# Fitting a helical minibinder to PCu(A)C

This site on the copper chaperone PCu(A)C poses a mixed chemical problem: aromatic and aliphatic side chains lie among charged ones across its strands and loops. A binder must cover nonpolar surface while compensating the charges it draws away from water.

Target sequence: MVLARGRTARSAAAVLAVAALALTGCGGDDSFELQDWHAPGQNASVGPVLIRYAHVAEPKGEPWQPGDDVPAYVWLMNEGDETDRLVSASSPNAESVSVVNADGKPLPHGVELPPDKLRQLEPTNDHLLLRDVREVVRGGDFMKITLNFEKAGSVTFNIQSQVPVYDSSPSPSG

Starting binder, 65 residues long: NDIADELDELLQILMYEEMKFRKIFRKFRKKFKGSKILDIIYQIIDNLFLDIMYQIKRLKDYFRQ

A model of the two together, with the target as the first chain:
């Protein structure tokens, strides 16, 4: 296979033809940046850093209450050619946002992002902790978060509190 | 957990494929002097990647629980 126009292009072309007919409006000109048009509250980018699956932890039983420390999770991929670092984060919906390890201990140097290496910030490893949230946070609620990268800079986007995949009975836990 | 591990591996593969798609499209857009239609096509394809990966992520989290 010498040409890289792969089989994905054929299937995608059929879908695109239908969608393009529906979107026949002429908007702006060539000012389009390669934009990460996101599903709301889950994905973003800043420079070469891809931000995927950003979300706030699912509330268990009852919504998160004001004053709670609430975990947040995200996948980061640096598609650039220089190592970057997630150095800090913030949210207007919390007093502060900490970058922590699996045990909840702050990482004062943040999370290193080598080129082309996926970093999964999930409950079992490094992740974010929204400290002292200001309002009740229900499953499905959106809030803003800002991530600050040493080289790529800062980005503010919406994230969503995760909702269970199936309708489990709520379990209040104290 | 075996199912959740397989789904996690699929997500990693899809994440790398999205990255490759973005790089290819960026080159294509530069070569053909981007157009509004091409940018809309990009948005639709990338959103399909993101939507599919999100559903797989939800399934992974379900089986990990």
């Amino acid at each position: 296979m010498v040409l890289a126009r792969g089989r994905t292009a054929r299937s995608a072309a059929a879908v695109l033809a239908v969608a393009a007919l529906a979107l026949t409006g002429c908007g702006g000109d060539d000012s389009f940046e390669l934009q990460d048009w996101h599903a709301p509250g889950q994905n973003a980018s800043v420079g070469p850093v891809l931000i995927r699956y950003a979300h706030v932890a699912e509330p268990k039983g009852e919504p998160w209450q004001p004053g709670d420390d609430v975990p947040a999770y995200v996948w980061l991929m640096n598609e650039g050619d220089e190592t970057d670092r997630l150095v800090s984060a913030s949210s207007p919906n919390a007093e502060s946002v900490s970058v922590v390890n699996a045990d909840g201990k702050p990482l004062p140097h943040g999370v290193e992002l080598p080129p082309d290496k996926l970093r999964q910030l999930e409950p079992t490893n490094d992740h974010l902790l929204l400290r002292d949230v200001r309002e009740v946070v229900r499953g499905g609620d959106f809030m803003k978060i800002t991530l600050n990268f040493e080289k790529a800079g800062s980005v503010t986007f919406n994230i969503q509190s995760q909702v269970p995949v199936y309708d489990s009975s709520p379990s209040p836990s104290g | 957990n075996d199912i959740a591990d397989e789904l996690d591996e699929l997500l990693q593969i899809l994440m790398y494929e999205e990255m490759k798609f973005r790089k290819i499209f960026r080159k294509f857009r530069k070569k053909f002097k981007g157009s509004k239609i091409l940018d809309i096509i990009y948005q639709i394809i990338d959103n399909l990647f993101l939507d599919i990966m999100y559903q797989i992520k939800r399934l992974k989290d379900y089986f990990r629980q």

All structures and binding effects here are computed, and confirming them would take experiments. Substitutions always refer to the binder and are made on the best design so far.

## The two helices and their flanks

What do Arg26Met and Tyr62Glu do together?

Prediction: Computed binding goes down. Arg26 in helix 1 originally forms a salt bridge with target Glu79, and Tyr62 in helix 2 rests against target Val165 and Tyr166. Losing either contact could matter, but the variant cannot be placed reliably.

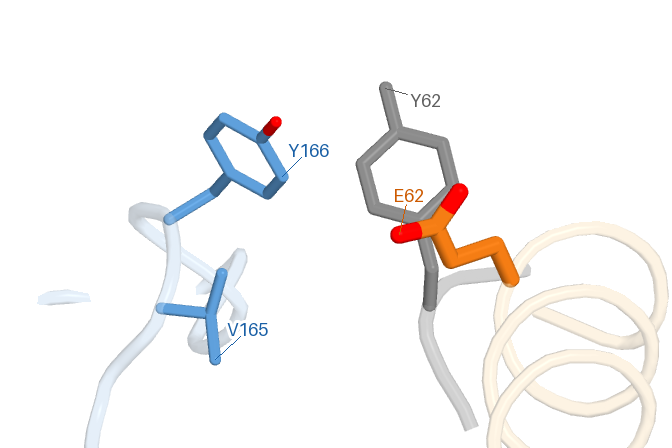
Tyr62Glu beside target Val165 and Tyr166, with the old side chain gray, the new one orange and target residues blue. Here and below, any dashes link polar atoms that lie close in one sampled model; the description keeps to bonds found in a majority of the models.

How does Leu11Phe fare with Ile44Leu?

Prediction: The pair is computed to be unfavorable. Leu11 in helix 1 lies against target Trp75, while Ile44 in helix 2 has no steady partner. A rigid ring might crowd the tryptophan, though the new arrangement is uncertain and neither substitution is isolated.

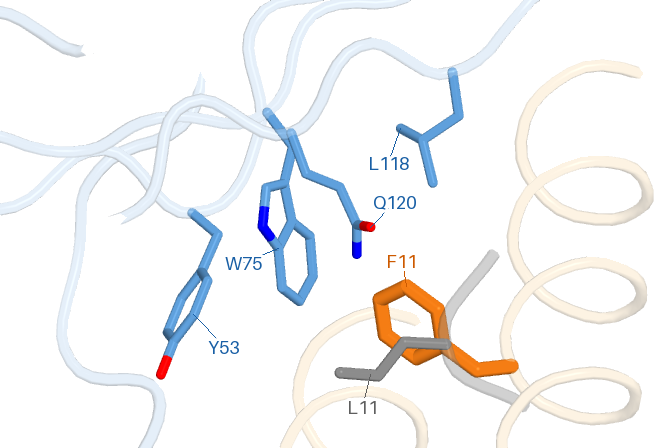
Leu11Phe with target Tyr53, Trp75, Leu118 and Gln120.

What follows from Arg29Met alone?

Prediction: The modelled interaction gets weaker. Arg29 in helix 1 makes no lasting target contact, and no dependable pose emerges for the variant, so contacts do not explain the loss.

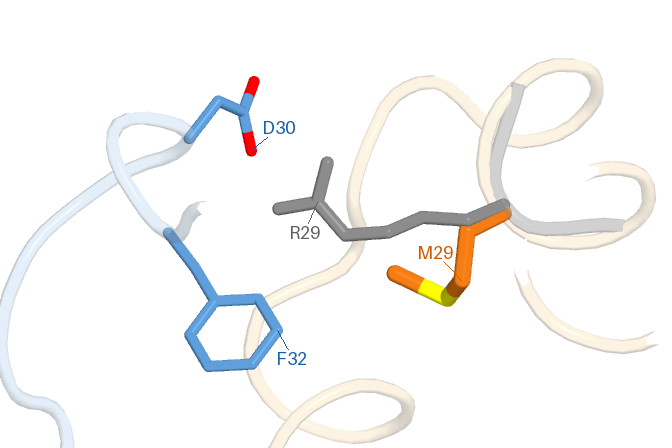
Arg29Met overlaid on the earlier pose, near target Asp30 and Phe32.

What about Asp39Glu with Met53Lys?

Prediction: This design is predicted to bind far worse. In the starting helix 2, Asp39 has no regular partner and Met53 leans on target Tyr53. Burying a lysine charge there could be costly, but the new geometry is unresolved and Asp39Glu may contribute.

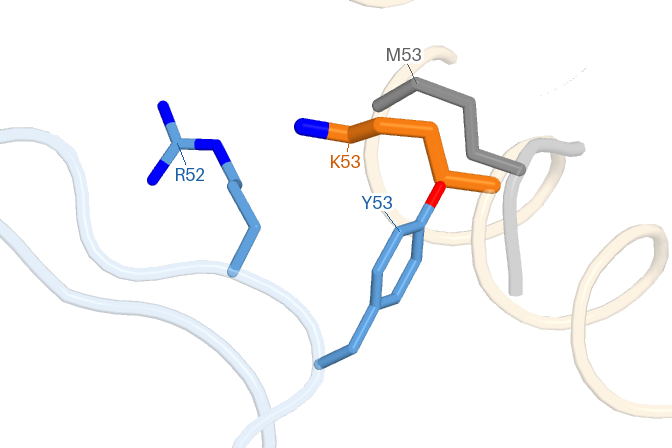
Met53Lys overlaid on the earlier pose, with target Arg52 and Tyr53.

Do Arg26Tyr and Lys60Gln change anything?

Prediction: Computed binding stays about the same, and the pair is not kept. Tyr26 gives up the salt bridge to target Glu79, and Gln60 in helix 2 only grazes target Glu122, the lysine's former partner. As the binder shifts, its Lys57 pairs with Glu122 and meets target Trp75, which may compensate.

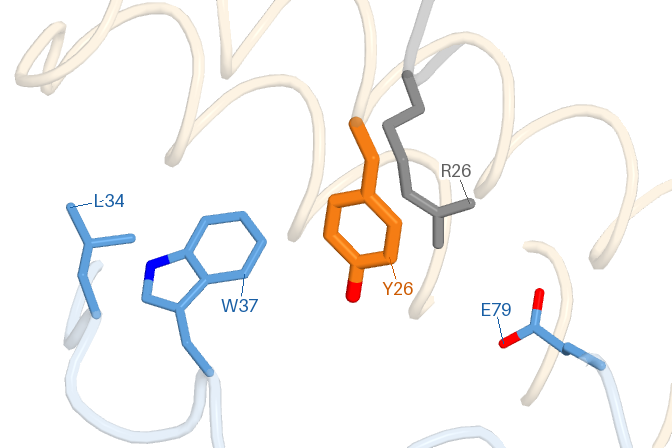
Arg26Tyr with target Leu34, Trp37 and Glu79.

## The nonpolar contacts and their surroundings

What is the effect of Leu50Glu?

Prediction: It is predicted to destabilize the complex. Binder Leu50 in helix 2 sits against target Asn43 and Arg52. Glutamate could in principle pair with that arginine, yet the variant finds no convincing placement, suggesting that nonpolar packing suits this spot.

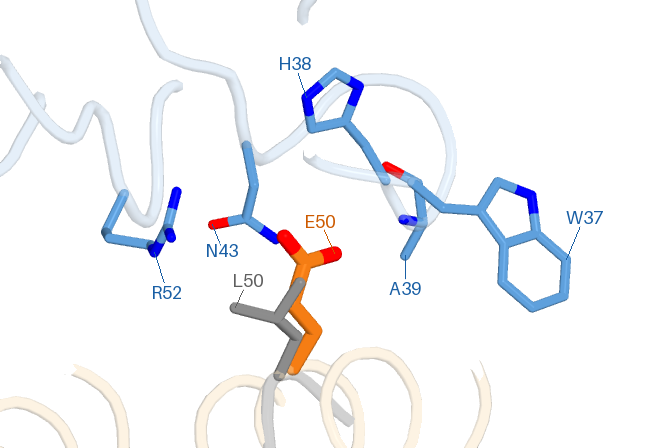
Leu50Glu overlaid on the earlier pose, near target Trp37, His38, Asn43 and Arg52.

How do Leu11Val and Tyr62Met perform?

Prediction: Together they are computed to be unfavorable. Valine may fall short of target Trp75, which Leu11 reaches, and methionine lacks the ring that meets target Val165 and Tyr166. Without a reliable structure, both explanations are tentative.

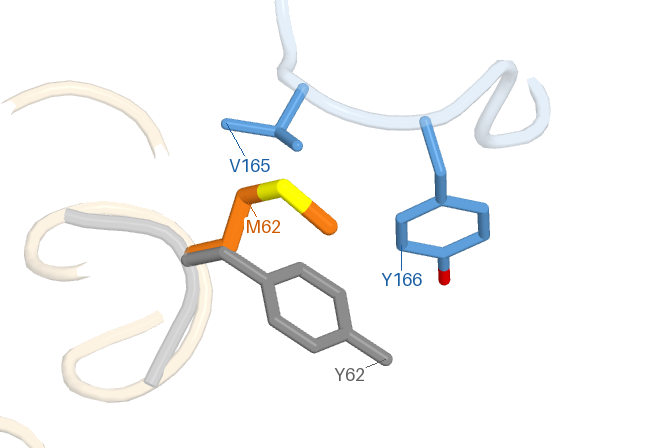
Tyr62Met overlaid on the earlier pose, beside target Val165 and Tyr166.

What happens with Asp39Tyr and Asp61Gly?

Prediction: Computed binding goes down. Asp39 has no steady contact to lose, whereas Asp61 in helix 2 hydrogen-bonds to target Gln162. Glycine removes that side chain and tends to loosen helices, a plausible cause, although the variant's pose is uncertain and either substitution could be responsible.

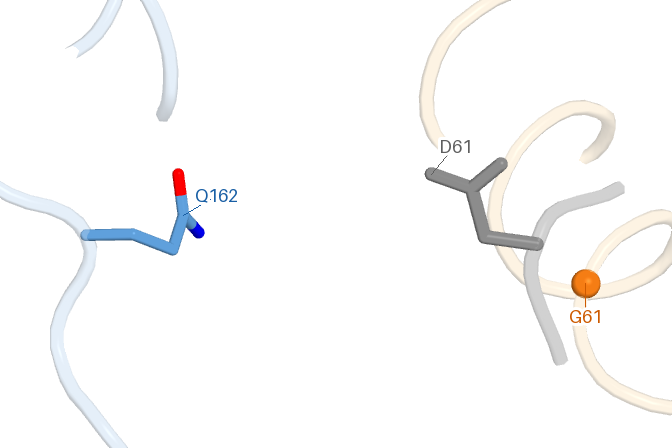
Asp61Gly beside target Gln162.

Does Ile44Tyr make a difference?

Prediction: The design is predicted to bind worse. Ile44 does not consistently touch the target at this stage, and the bulkier tyrosine cannot be located with confidence, leaving the cause open.

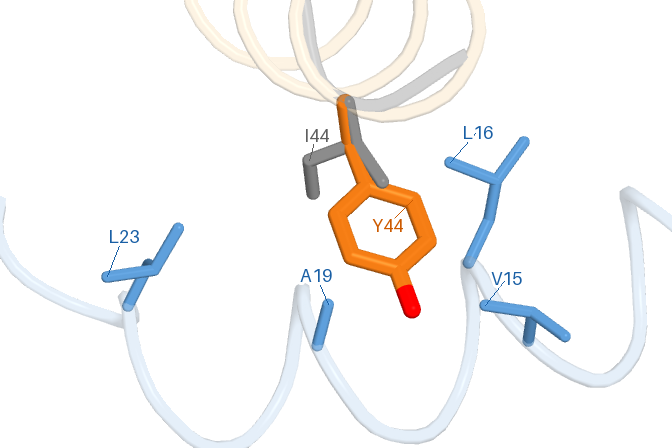
Ile44Tyr overlaid on the earlier pose, with target Val15, Leu16, Ala19 and Leu23.

What comes of Lys36Ser plus Arg58Trp?

Prediction: The modelled interaction gets weaker. In helix 2, Lys36 lacks a stable partner, but Arg58 hydrogen-bonds to the backbone of target Val163 and Pro164 and lies against Val165. Tryptophan may be unable to reproduce those bonds, though this poorly defined double variant cannot establish that.

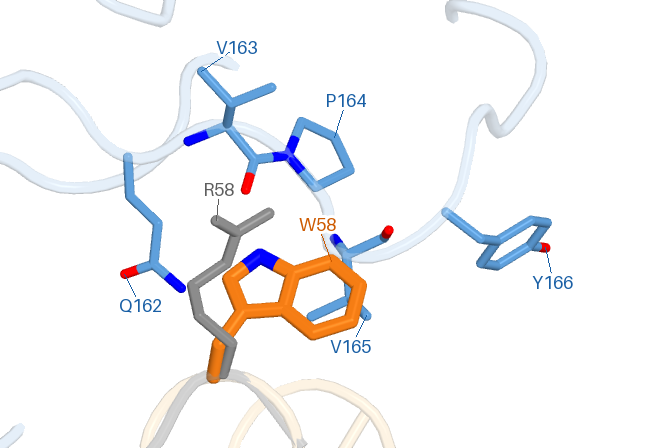
Arg58Trp overlaid on the earlier pose, along target Gln162 through Tyr166.

And Met15Arg with Tyr54His?

Prediction: The pair is predicted to destabilize the complex. Met15 in helix 1 nestles among target Leu50, Arg52, Met77 and Leu118, while Tyr54 in helix 2 touches target Gln42. Arginine would bring charge into a largely nonpolar patch beside another arginine. That may be the cost, but the new contacts are unknown and histidine may share the blame.

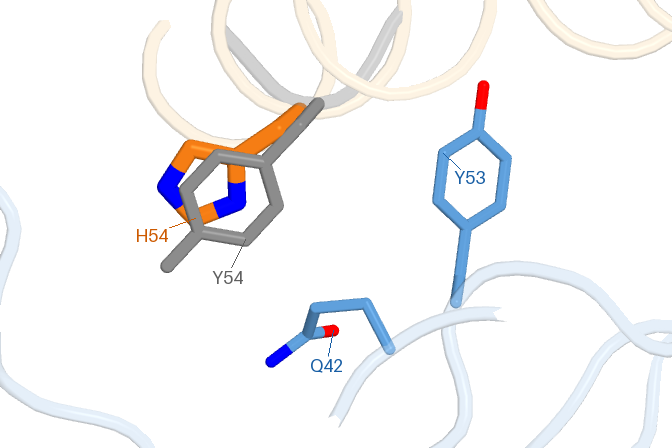
Tyr54His overlaid on the earlier pose, with target Gln42 and Tyr53.

How does the binder respond to Tyr16Gln?

Prediction: The modelled interaction is essentially unchanged, so the starting binder remains the best design so far. Tyr16 in helix 1 contacts target Met77, whereas glutamine finds no lasting partner. The pose moves and binder Tyr54 gains target Pro40, perhaps offsetting the loss.

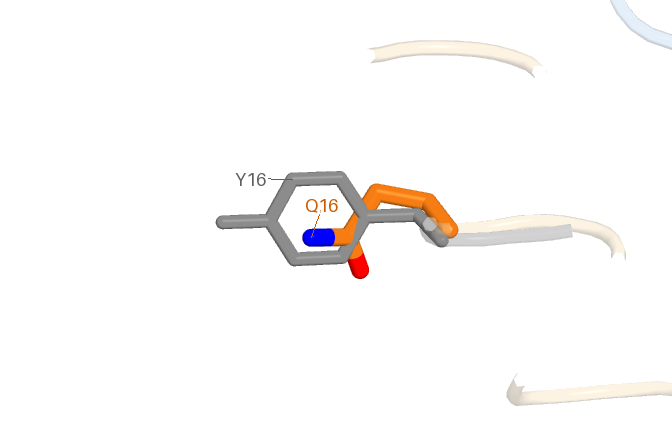
Tyr16Gln with the old binder overlaid on the new pose and no target residue close enough to draw.

## The strand surface and its polar rim

What does Lys60Arg do?

Prediction: Computed binding goes up sharply, and this becomes the best design so far. Both side chains form a salt bridge with target Glu122, but arginine's flat guanidinium group can offer a carboxylate paired hydrogen bonds. That geometry may encourage the accompanying shift, in which binder Lys57 meets target Trp75, binder Lys23 bonds to the backbone of target Glu79, and binder Leu50 gains a backbone hydrogen bond with target Tyr53. Binder Asp8 also moves clear of the like-charged Glu122.

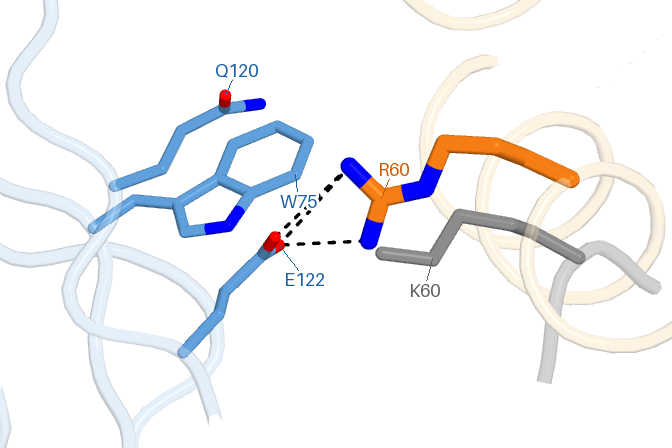
Lys60Arg with target Trp75, Gln120 and Glu122.

What results from adding Asp8Asn and Met19Ala?

Prediction: These helix 1 substitutions are computed to be favorable together, and both are carried forward. Asn8 keeps the hydrogen bond to target Gln120 without a negative charge. Met19 presses against target Met77, Glu79 and Asp116, whereas Ala19 only brushes target Leu50, Met77 and Glu79. Less charge or less bulk may help the helix settle, but their effects cannot be separated.

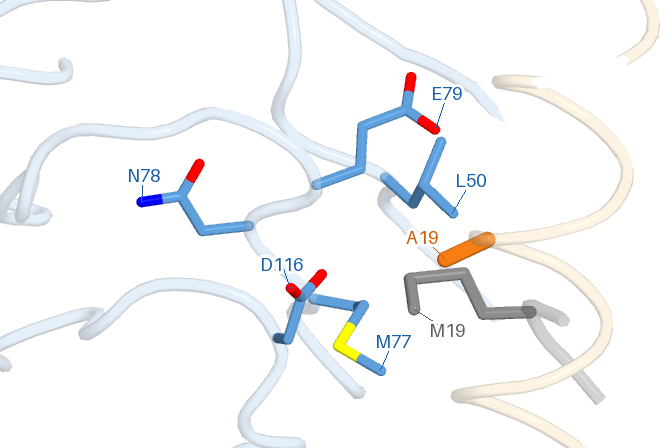
Met19Ala with target Leu50, Met77, Glu79 and Asp116.

How do Asn47His and Lys57Leu compare?

Prediction: The modelled interaction gets much weaker. In helix 2, position 47 trades target Gln35 for Leu34, Trp37 and His38, while position 57 keeps target Trp75 and adds Tyr53. The binder moves, gaining hydrogen bonds elsewhere but losing the backbone bonds linking its Lys23 to target Glu79 and its Tyr54 to target Tyr53. The added packing may come at the expense of overall fit.

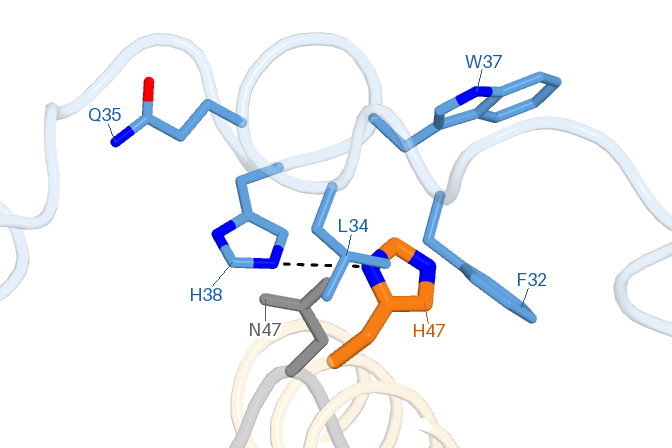
Asn47His with target Phe32, Leu34, Gln35, Trp37 and His38.

What does Met15Phe change?

Prediction: The design is predicted to bind worse. Phenylalanine touches target Arg52, Trp75, Met77 and Leu118, just as methionine does. However, the pose shifts, breaking the salt bridge from binder Glu18 to Arg52 and the bond from binder Lys23 to the target backbone. Flexible methionine probably adapts to this patch more easily.

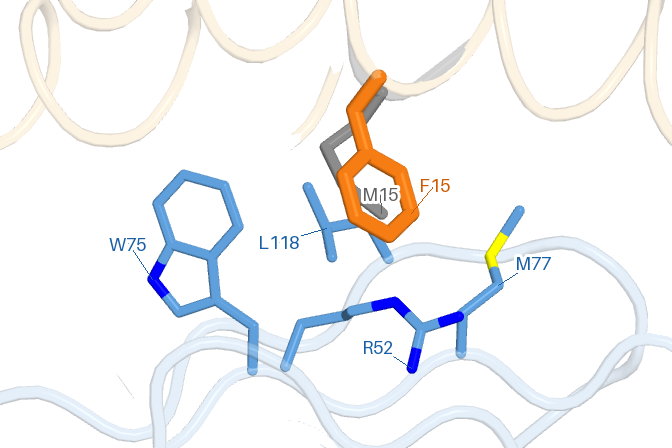
Met15Phe with target Arg52, Trp75, Met77 and Leu118, the old binder overlaid on the new pose.

How does Gln43Glu fare with Arg60Tyr?

Prediction: The pair is computed to be strongly unfavorable. Position 43 in helix 2 goes from no steady contact to skimming target Leu34, while Tyr60 loses the salt bridge to target Glu122 and finds no replacement. The backbone hydrogen bonds between binder Leu50 and Tyr54 and target Tyr53 also disappear.

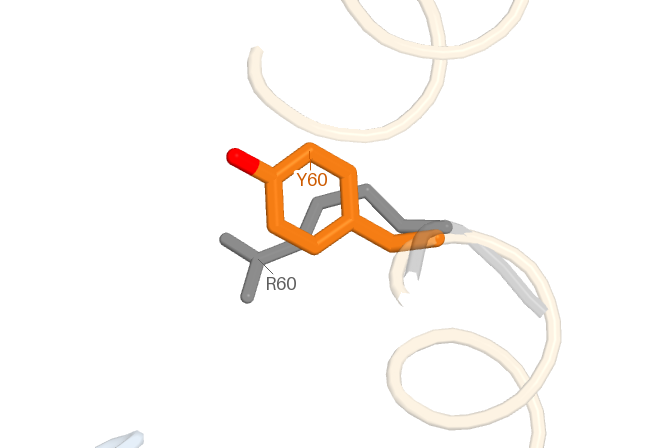
Arg60Tyr from the paired design, with the old binder overlaid on the new pose and no target residue near enough to draw.

What about Arg60Tyr by itself?

Prediction: Computed binding goes down steeply, so this substitution suffices for a large loss. Neutral tyrosine again fails to engage target Glu122, and the backbone bonds involving binder Lys23 and Leu50 are lost, although binder Asp61 gains a hydrogen bond to target Gln162. Arg60 appears to help position both helices.

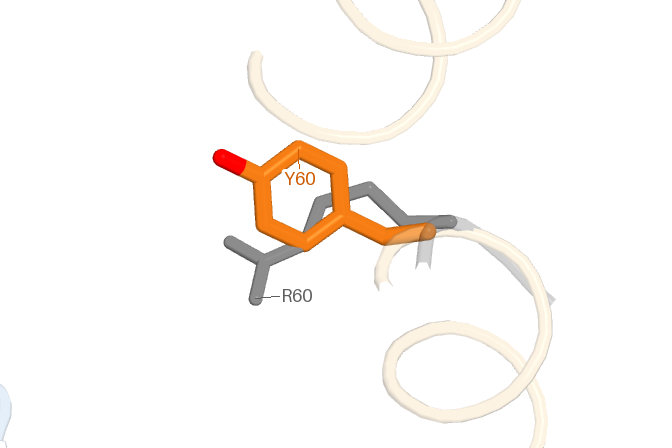
Arg60Tyr alone, with the old binder overlaid on the new pose and no target residue within drawing range.

## The whole interface

The best design overall carries Asp8Asn, Met19Ala and Lys60Arg. It is predicted to bind far better than the start, with a confidently modelled interface.

Final sequence: NDIADELNELLQILMYEEAKFRKIFRKFRKKFKGSKILDIIYQIIDNLFLDIMYQIKRLRDYFRQ

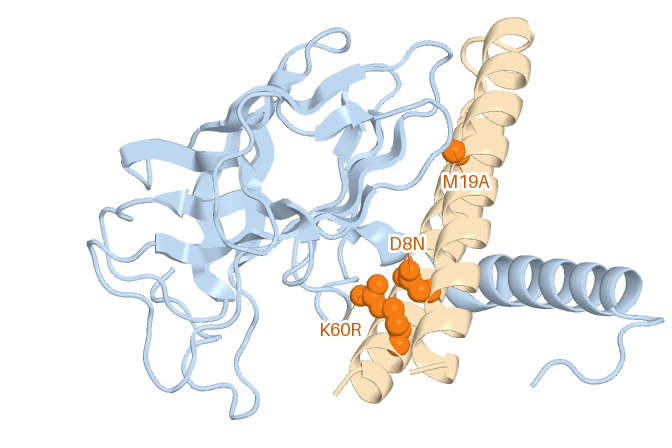
The final complex, with the target pale blue, the binder pale orange and the side chains changed by Asp8Asn, Met19Ala and Lys60Arg as orange spheres.

The predictions favor nonpolar packing bordered by matched polar groups. On helix 1, Leu11 covers target Trp75, and flexible Met15 fits among target Arg52, Trp75, Met77 and Leu118. Binder Glu18 pairs with Arg52, while binder Arg22, Lys23 and Arg26 face the target's acidic Glu79 and Asp116. A neutral hydrogen-bonding residue at position 8 and a small one at 19 are favored as a pair.

On helix 2, the models favor keeping nonpolar or aromatic Leu50, Met53 and Tyr54 around target Tyr53. The clearest preference is for arginine at position 60, which joins binder Arg64 in pairing with target Glu122.

The predictions argue against tyrosine at binder positions 44 and 60, phenylalanine at 15, glutamate at 50 and methionine at 29. They also suggest avoiding extra packing where it displaces existing salt bridges or backbone hydrogen bonds.